# Side-chain chemistry at an antibody interface with SpoVG

A helix that mixes glutamates with nonpolar side chains poses a chemical problem, since covering its hydrocarbon also displaces water from nearby charges. The putative septation protein SpoVG presents such a site, here to an antibody Fv. All structures and binding outcomes described are computed rather than measured.

Target sequence: MKITDVRVRKLTEEGKMKCIVSITFDNLFVVHDIKVIEGHNGLFIAMPSRKVGEGNFRDIAHPINAEMRQVLEDAVLQAYHEALVQWEVAAE

Starting Fv: VH: QVQLVQSGAEVKKPGASVKVSCKASGYTFTNYIMHWVRQAPGQGLEWMGYIYARLDIAKYNEKFRGKATMTSDTSASTAYMELSSLRSDDTAVYYCARLNYTSYSLDYWGQGTTVTVSS VL: DIVMTQSPSTLSASVGDRVTITCKASQDFGNSRAWYQQKPGKAPKLLISDISNLQSGVPSRFSGSGSGTEFTLTISSLQPDDFATYFCQQARLFRITFGQGTKLEIK

This is the structural model for those sequences.
Amino acid sequence: MKITDVRVRKLTEEGKMKCIVSITFDNLFVVHDIKVIEGHNGLFIAMPSRKVGEGNFRDIAHPINAEMRQVLEDAVLQAYHEALVQWEVAAE
Amino acid sequence: QVQLVQSGAEVKKPGASVKVSCKASGYTFTNYIMHWVRQAPGQGLEWMGYIYARLDIAKYNEKFRGKATMTSDTSASTAYMELSSLRSDDTAVYYCARLNYTSYSLDYWGQGTTVTVSS
Amino acid sequence: DIVMTQSPSTLSASVGDRVTITCKASQDFGNSRAWYQQKPGKAPKLLISDISNLQSGVPSRFSGSGSGTEFTLTISSLQPDDFATYFCQQARLFRITFGQGTKLEIK
């Protein structure tokens, strides 16, 4: 299963949620609403989730091991940084 | 394992140009922004600008616009910074440094290239 | 433009002293705050990222703190190896601003 496209859907300047991303796998399957979040230890990704109880959330889609999580995070953060570079250039 | 190796010291006359190289190894060159930083003798660090090789985009500190040109050769994993119309106040050590895109800090630095401009 | 003011410019201290270097920014638009150590004739070395995150191989006597427009570097018990110049940094996206530096001289 390969990541074949990463698209930044929304880019924000303020707040801890920095952008919303869609990932396409094998040109066949897409996961929407992956978020880039600013935490106190740097940026991380949050998978799309739904509320399943009082104060409890469950990911709708998620990597099942650390290796796949790293692959997703690297791809999403790289796409985010590319979008920032393009945005910075356009604003000047 | 990450390593940035810069070209050697240069001695130039006023009005000449110089091109400094920074060869990267131990990581995927196109995945990281490369910054250039100047340090005049006895002075602090001064940000000059960056190049993002994947998109072939350079961004400059306004002070160095027209003075510096930042380029890259992705097949050689090498960043370049060219200084034109050299003056004696361009005498400095020039560093390349890689941006860590998680922390927005410069985690690896080249050893520096001394450029001396004298008559 | 963001102005970074580092204090003091020169600091003289003895081995074993606790020293603190302060960096103040004119505006808090940065997404990075870091500290670098530079020894004579060498490239700068990243010590601390994200205000307080100690880099691998940096002794635990180094620490960072701060918020908003001000952040600090503290050396809890100064060692002879800590003789160097220290620079603070703030970044707004990919634009970097350095403080003017603090030269730490050990008696």

Numbering is sequential along each chain. Antibody residues are marked VH or VL, and unmarked residues belong to SpoVG. Each candidate derives from the running best, initially the starting Fv.

## VH Leu55Ser

The predicted effect of VH Leu55Ser is negative. This CDR-H2 leucine rests against Gln86, whereas the serine candidate cannot be placed reliably. A small polar group probably covers the helix less well.

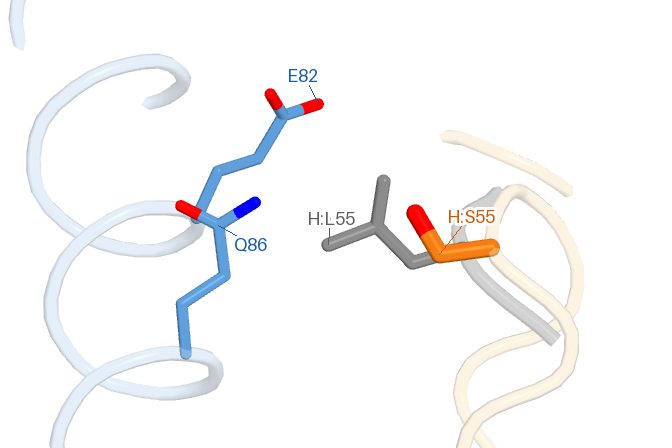
VH Leu55Ser overlaid on the earlier pose, with the old side chain gray, the new one orange, and target Glu82 and Gln86 blue. Throughout, dashed lines are the polar contacts of just the one model drawn; the discussion ignores those that don't recur across predictions.

## VH Lys59Tyr

VH Lys59Tyr comes out behind in the prediction. The CDR-H2 lysine forms a salt bridge with Glu92. Neutral tyrosine cannot supply that charge, a plausible explanation, although the new pose is uncertain.

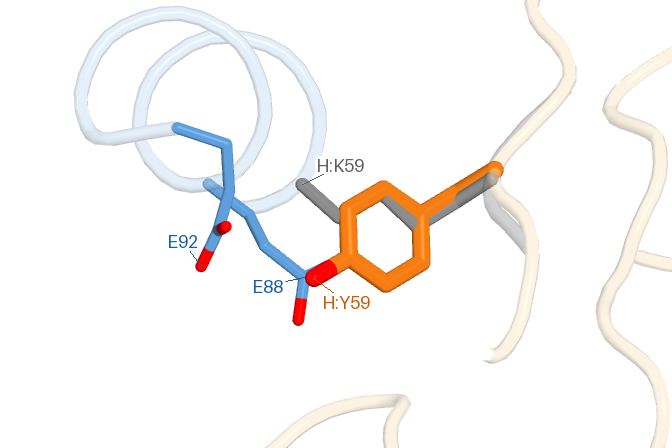
VH Lys59Tyr overlaid on the earlier pose, beside Glu88 and Glu92.

## VH Arg54Gly

Predicted binding is weaker with VH Arg54Gly. The CDR-H2 arginine lies against Glu82 and pairs with its carboxylate. Glycine removes that side chain and may loosen the loop, and no dependable pose emerges.

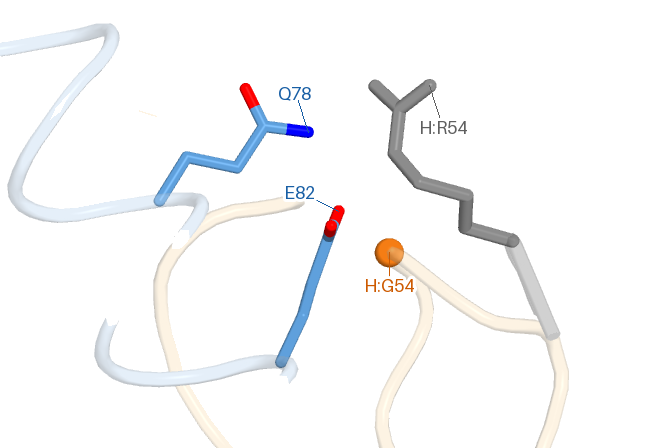
VH Arg54Gly beside Gln78 and Glu82.

## VH Tyr52Asp + VH Tyr101Thr

VH Tyr52Asp + VH Tyr101Thr is inferior by the score. VH Tyr52, in CDR-H2, contacts Glu82 and Val85 and hydrogen-bonds to the former, while VH Tyr101, in CDR-H3, meets Leu77 and His81. With both rings gone and the pose unresolved, the cost cannot be apportioned.

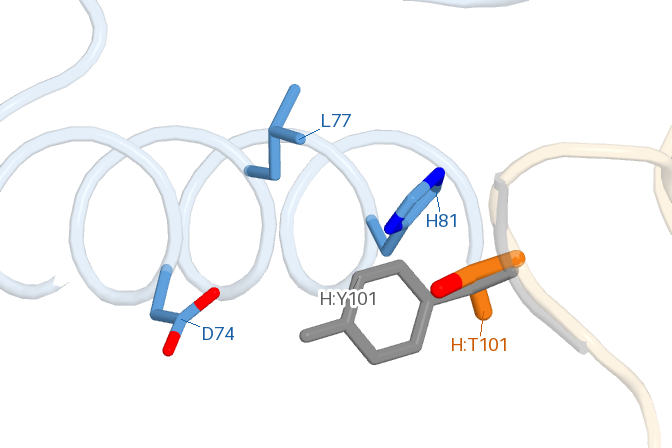
VH Tyr101Thr overlaid on the earlier pose, near Asp74, Leu77 and His81.

## VH Tyr52Thr

Predicted affinity is lower for VH Tyr52Thr. Threonine keeps a hydroxyl but probably lacks the reach to replace the ring against Glu82 and Val85. Its placement is uncertain, and the starting Fv remains the running best.

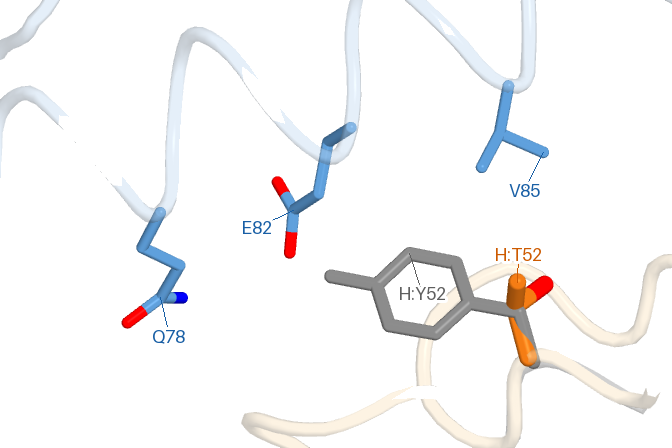
VH Tyr52Thr with Gln78, Glu82 and Val85.

## VH Tyr101Leu

VH Tyr101Leu comes out ahead in the prediction and becomes the running best. Leucine gives up Leu77 but stays against His81 and adds a backbone hydrogen bond to it. Elsewhere, VH Arg54 reaches Gln78, VH Leu55 reaches Val85 and VH Lys59 reaches Glu88, while VH Tyr52 loses its hydrogen bond to Glu82. The smaller side chain may let the antibody settle differently along the helix.

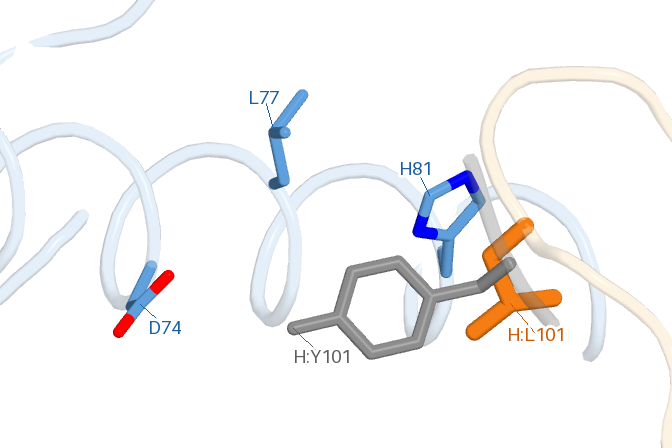
VH Tyr101Leu with Asp74, Leu77 and His81.

## VL Leu93Gly

VL Leu93Gly has a negative predicted effect. The CDR-L3 leucine contacts Leu84 and Glu88, and the glycine candidate has no well-defined pose. In this background, the lost packing apparently goes uncompensated.

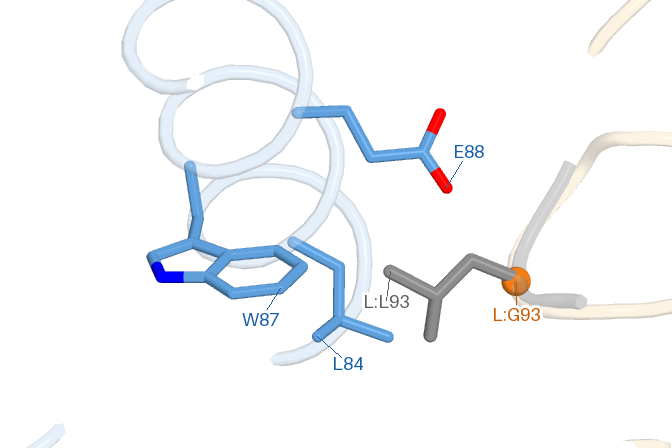
VL Leu93Gly near Leu84, Trp87 and Glu88.

## VH Tyr52Phe + VH Leu101Tyr

Predicted binding is weaker for VH Tyr52Phe + VH Leu101Tyr. The first mutation removes the hydroxyl from the ring facing Glu82 and Val85, and the second undoes the favorable change at His81. That reversal could suffice to explain the result, so with the geometry uncertain, phenylalanine cannot be judged separately.

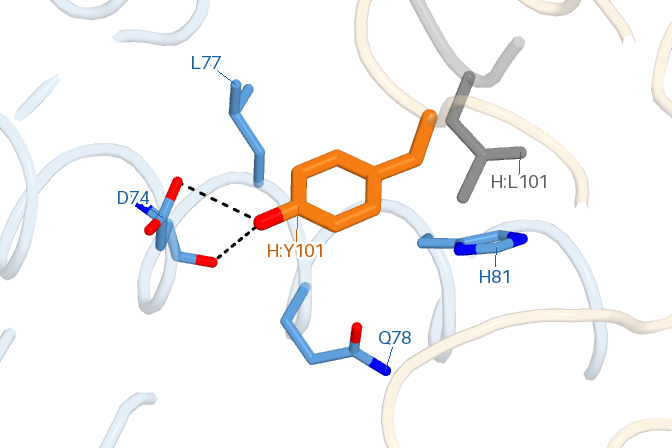
VH Leu101Tyr with Asp74, Leu77, Gln78 and His81.

## VH Ile57Tyr + VH Leu101Tyr

VH Ile57Tyr + VH Leu101Tyr leaves predicted affinity about the same and is not retained. VH Tyr57, in CDR-H2, extends the contact from Val85 to Val89. VH Tyr101 trades the backbone bond to His81 for Leu77 packing and a hydrogen bond to Asp74. VH Tyr52 regains its bond to Glu82, but packing against Gln78 and Leu43 is lost elsewhere, so gains and losses may cancel.

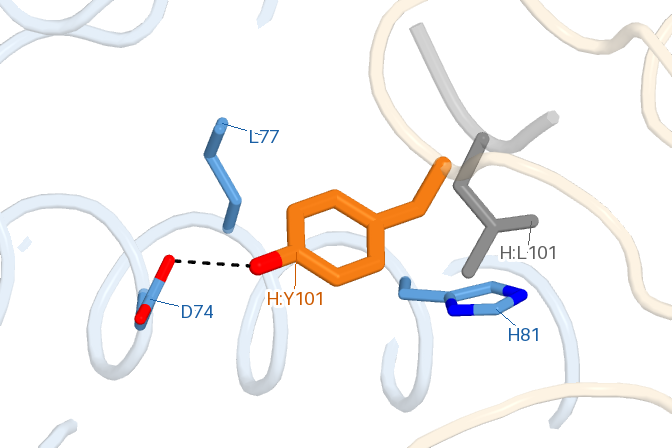
VH Leu101Tyr beside Asp74, Leu77 and His81.

## VH Ile57Ala + VH Leu101His

VH Ile57Ala + VH Leu101His comes out roughly level in the prediction, and the running best stands. Alanine only grazes Val85, where isoleucine packs, while histidine preserves both interactions with His81. New contacts from VH Tyr50 to Val85 and VL Asn53 to Asn41 may make up the difference.

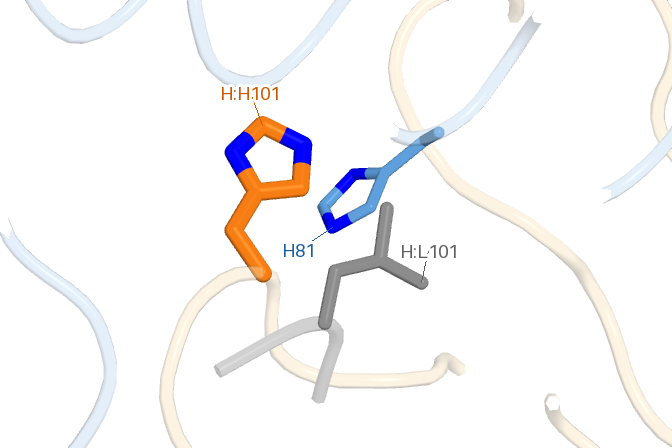
VH Leu101His beside His81.

## VL Arg95Lys

The predicted effect of VL Arg95Lys is about neutral, and arginine stays. Either CDR-L3 side chain has only marginal contact with Glu88 here, and the exchange conserves charge.

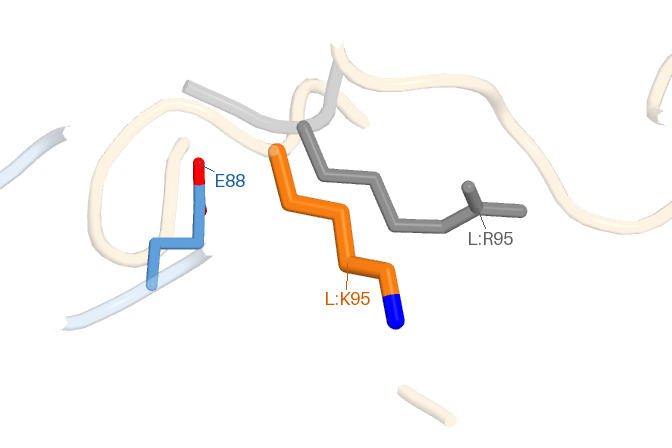
VL Arg95Lys near Glu88.

## VH Leu55His + VL Asn53Ser

VH Leu55His + VL Asn53Ser is far inferior by the score. VH Leu55 spans Glu82, Val85 and Gln86, whereas VL Asn53, in CDR-L2, merely brushes Asn41. The candidate cannot be positioned with confidence. A preference for leucine at VH 55 would fit the earlier serine result, but neither mutation is isolated.

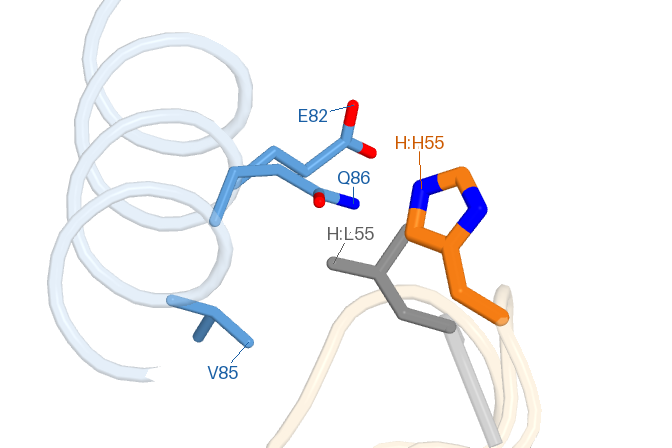
VH Leu55His with Glu82, Val85 and Gln86.

## VL Phe94Leu

Predicted binding is much stronger with VL Phe94Leu, which is carried forward. Like phenylalanine, this CDR-L3 leucine covers Leu84 and Val85, but it adds packing and a backbone hydrogen bond to Glu88. VH Tyr50 also gains contact with Val85, and VL Asn53 hydrogen-bonds to Asn41. A smaller, branched side chain plausibly allows a closer fit than the rigid ring.

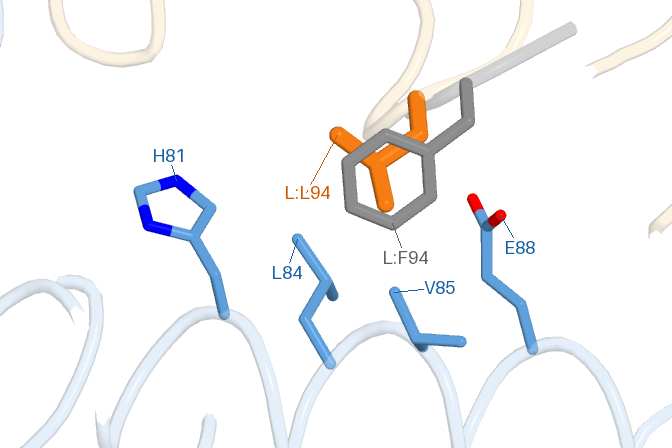
VL Phe94Leu with His81, Leu84, Val85 and Glu88.

## VH Tyr104His + VL Arg33Lys

VH Tyr104His + VL Arg33Lys is superior by the score, and both mutations are kept. In CDR-H3, histidine retains tyrosine's packing and hydrogen bond with His81 but loses Leu43. Neither residue at VL 33 engages the target consistently, and VH Arg54 sheds contacts with Gln78 and Glu82. These changes do not explain the gain.

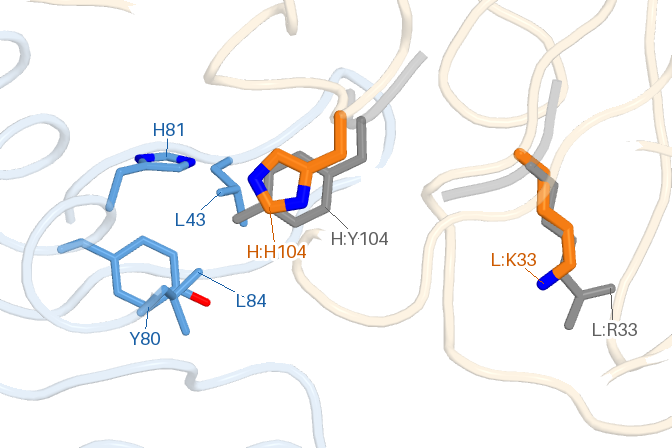
VH Tyr104His + VL Arg33Lys with Leu43, Tyr80, His81 and Leu84.

## VL Asn31Arg + VL Leu93Gly

Predicted affinity is higher for VL Asn31Arg + VL Leu93Gly, the new running best. In CDR-L1, arginine keeps the Glu38 contacts and exchanges a hydrogen bond to the Gly39 backbone for packing and hydrogen bonds with His40. Glycine gives up leucine's packing against Glu13 and Leu84. VH Arg54 recovers its lost contacts, while VH His104 loses its packing against His81. Since the glycine alone is unfavorable in an earlier background, arginine's reach may drive the gain, though that background has since changed.

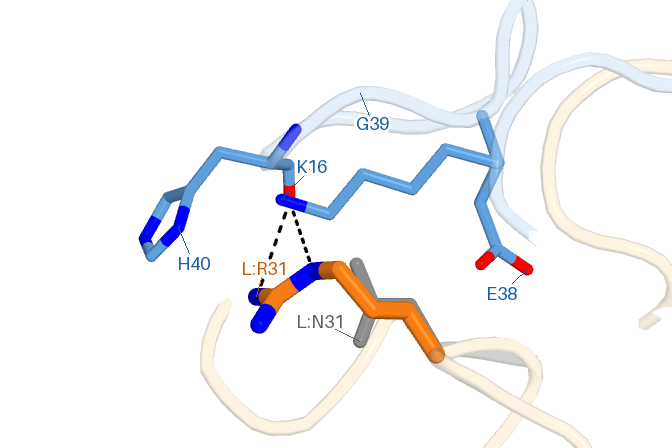
VL Asn31Arg with Lys16, Glu38, Gly39 and His40.

## VL Ser32Leu

VL Ser32Leu makes little difference to predicted binding and is not adopted. Both CDR-L1 side chains only skim Glu38, so the added hydrocarbon seems to find little to cover. A new contact between VH His104 and Leu43 brings no evident benefit.

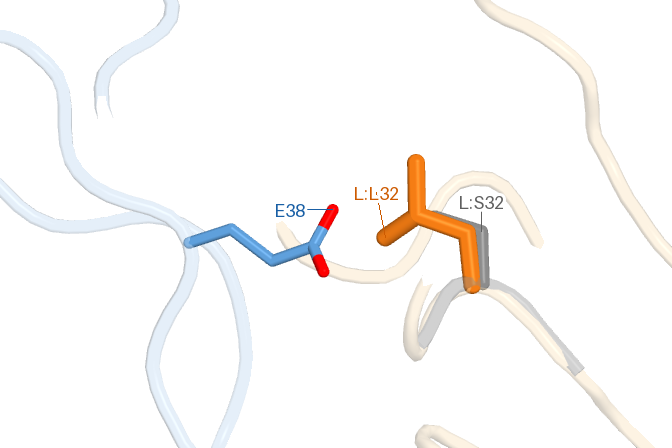
VL Ser32Leu near Glu38.

## VH Tyr52Glu

VH Tyr52Glu comes out far behind in the prediction. It replaces the ring lying against Glu82 and Val85 with a carboxylate. Lost packing and repulsion from Glu82 are likely causes, though no reliable pose confirms them.

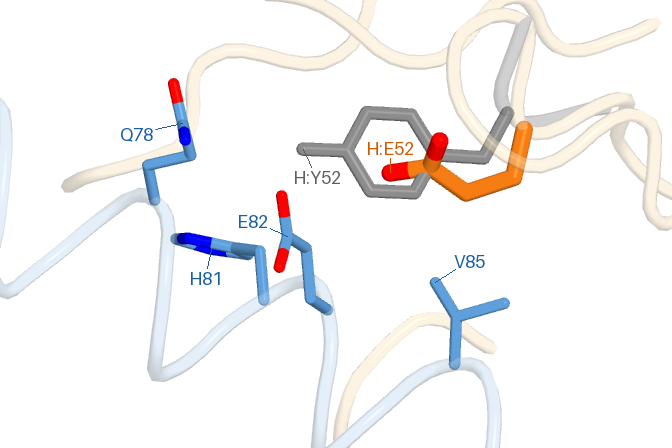
VH Tyr52Glu overlaid on the earlier pose, near Gln78, His81, Glu82 and Val85.

## VH Tyr52Asp

The predicted effect of VH Tyr52Asp is strongly negative. The antibody adopts a different pose, in which aspartate touches and hydrogen-bonds to His81 instead of covering Glu82 and Val85. As with glutamate, an acid appears poorly suited to that patch.

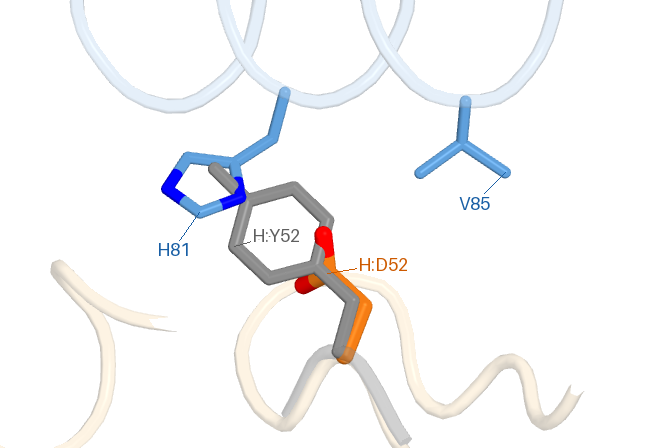
VH Tyr52Asp near His81 and Val85, with the previous binder overlaid on the new pose.

## The resulting interface

The best design overall carries VH Tyr101Leu + VH Tyr104His + VL Asn31Arg + VL Arg33Lys + VL Leu93Gly + VL Phe94Leu. Its predicted binding is far stronger than that of the starting Fv, and its interface is modelled with confidence.

Final Fv: VH: QVQLVQSGAEVKKPGASVKVSCKASGYTFTNYIMHWVRQAPGQGLEWMGYIYARLDIAKYNEKFRGKATMTSDTSASTAYMELSSLRSDDTAVYYCARLNLTSHSLDYWGQGTTVTVSS VL: DIVMTQSPSTLSASVGDRVTITCKASQDFGRSKAWYQQKPGKAPKLLISDISNLQSGVPSRFSGSGSGTEFTLTISSLQPDDFATYFCQQARGLRITFGQGTKLEIK

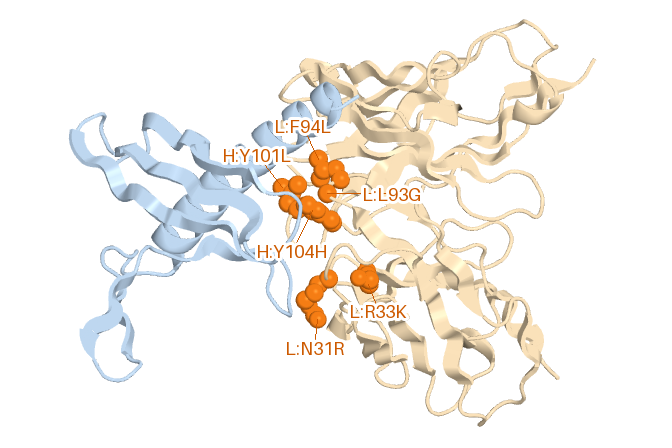
The whole final complex, with SpoVG pale blue, the Fv pale orange and side chains that differ from the start as orange spheres.

The predictions favor nonpolar cover around Leu84 and Val85, supplied by VL Leu94 together with VH Tyr50, VH Tyr52 and VH Leu55. Fit seems to matter more than bulk: leucine outperforms the original aromatic residues at VL 94 and, against His81, at VH 101, whereas VH 52 fares best with tyrosine.

Around this center, they favor positive charges and hydrogen-bonding groups. VH Arg54 pairs with Glu82 and VH Lys59 with Glu92, while VH His104 bonds to His81 and VL Arg31 engages Glu38 and His40. The final model also has salt bridges from VH Arg65 to Glu92, VL Arg92 to Glu13, and VL Arg95 to Glu13 and Glu88. VH 57 and VL 32 appear more tolerant of change.

The predictions disfavor removing the positive side chains at VH 54 and VH 59, putting polar residues at VH 55 and, especially, placing an acid at VH 52.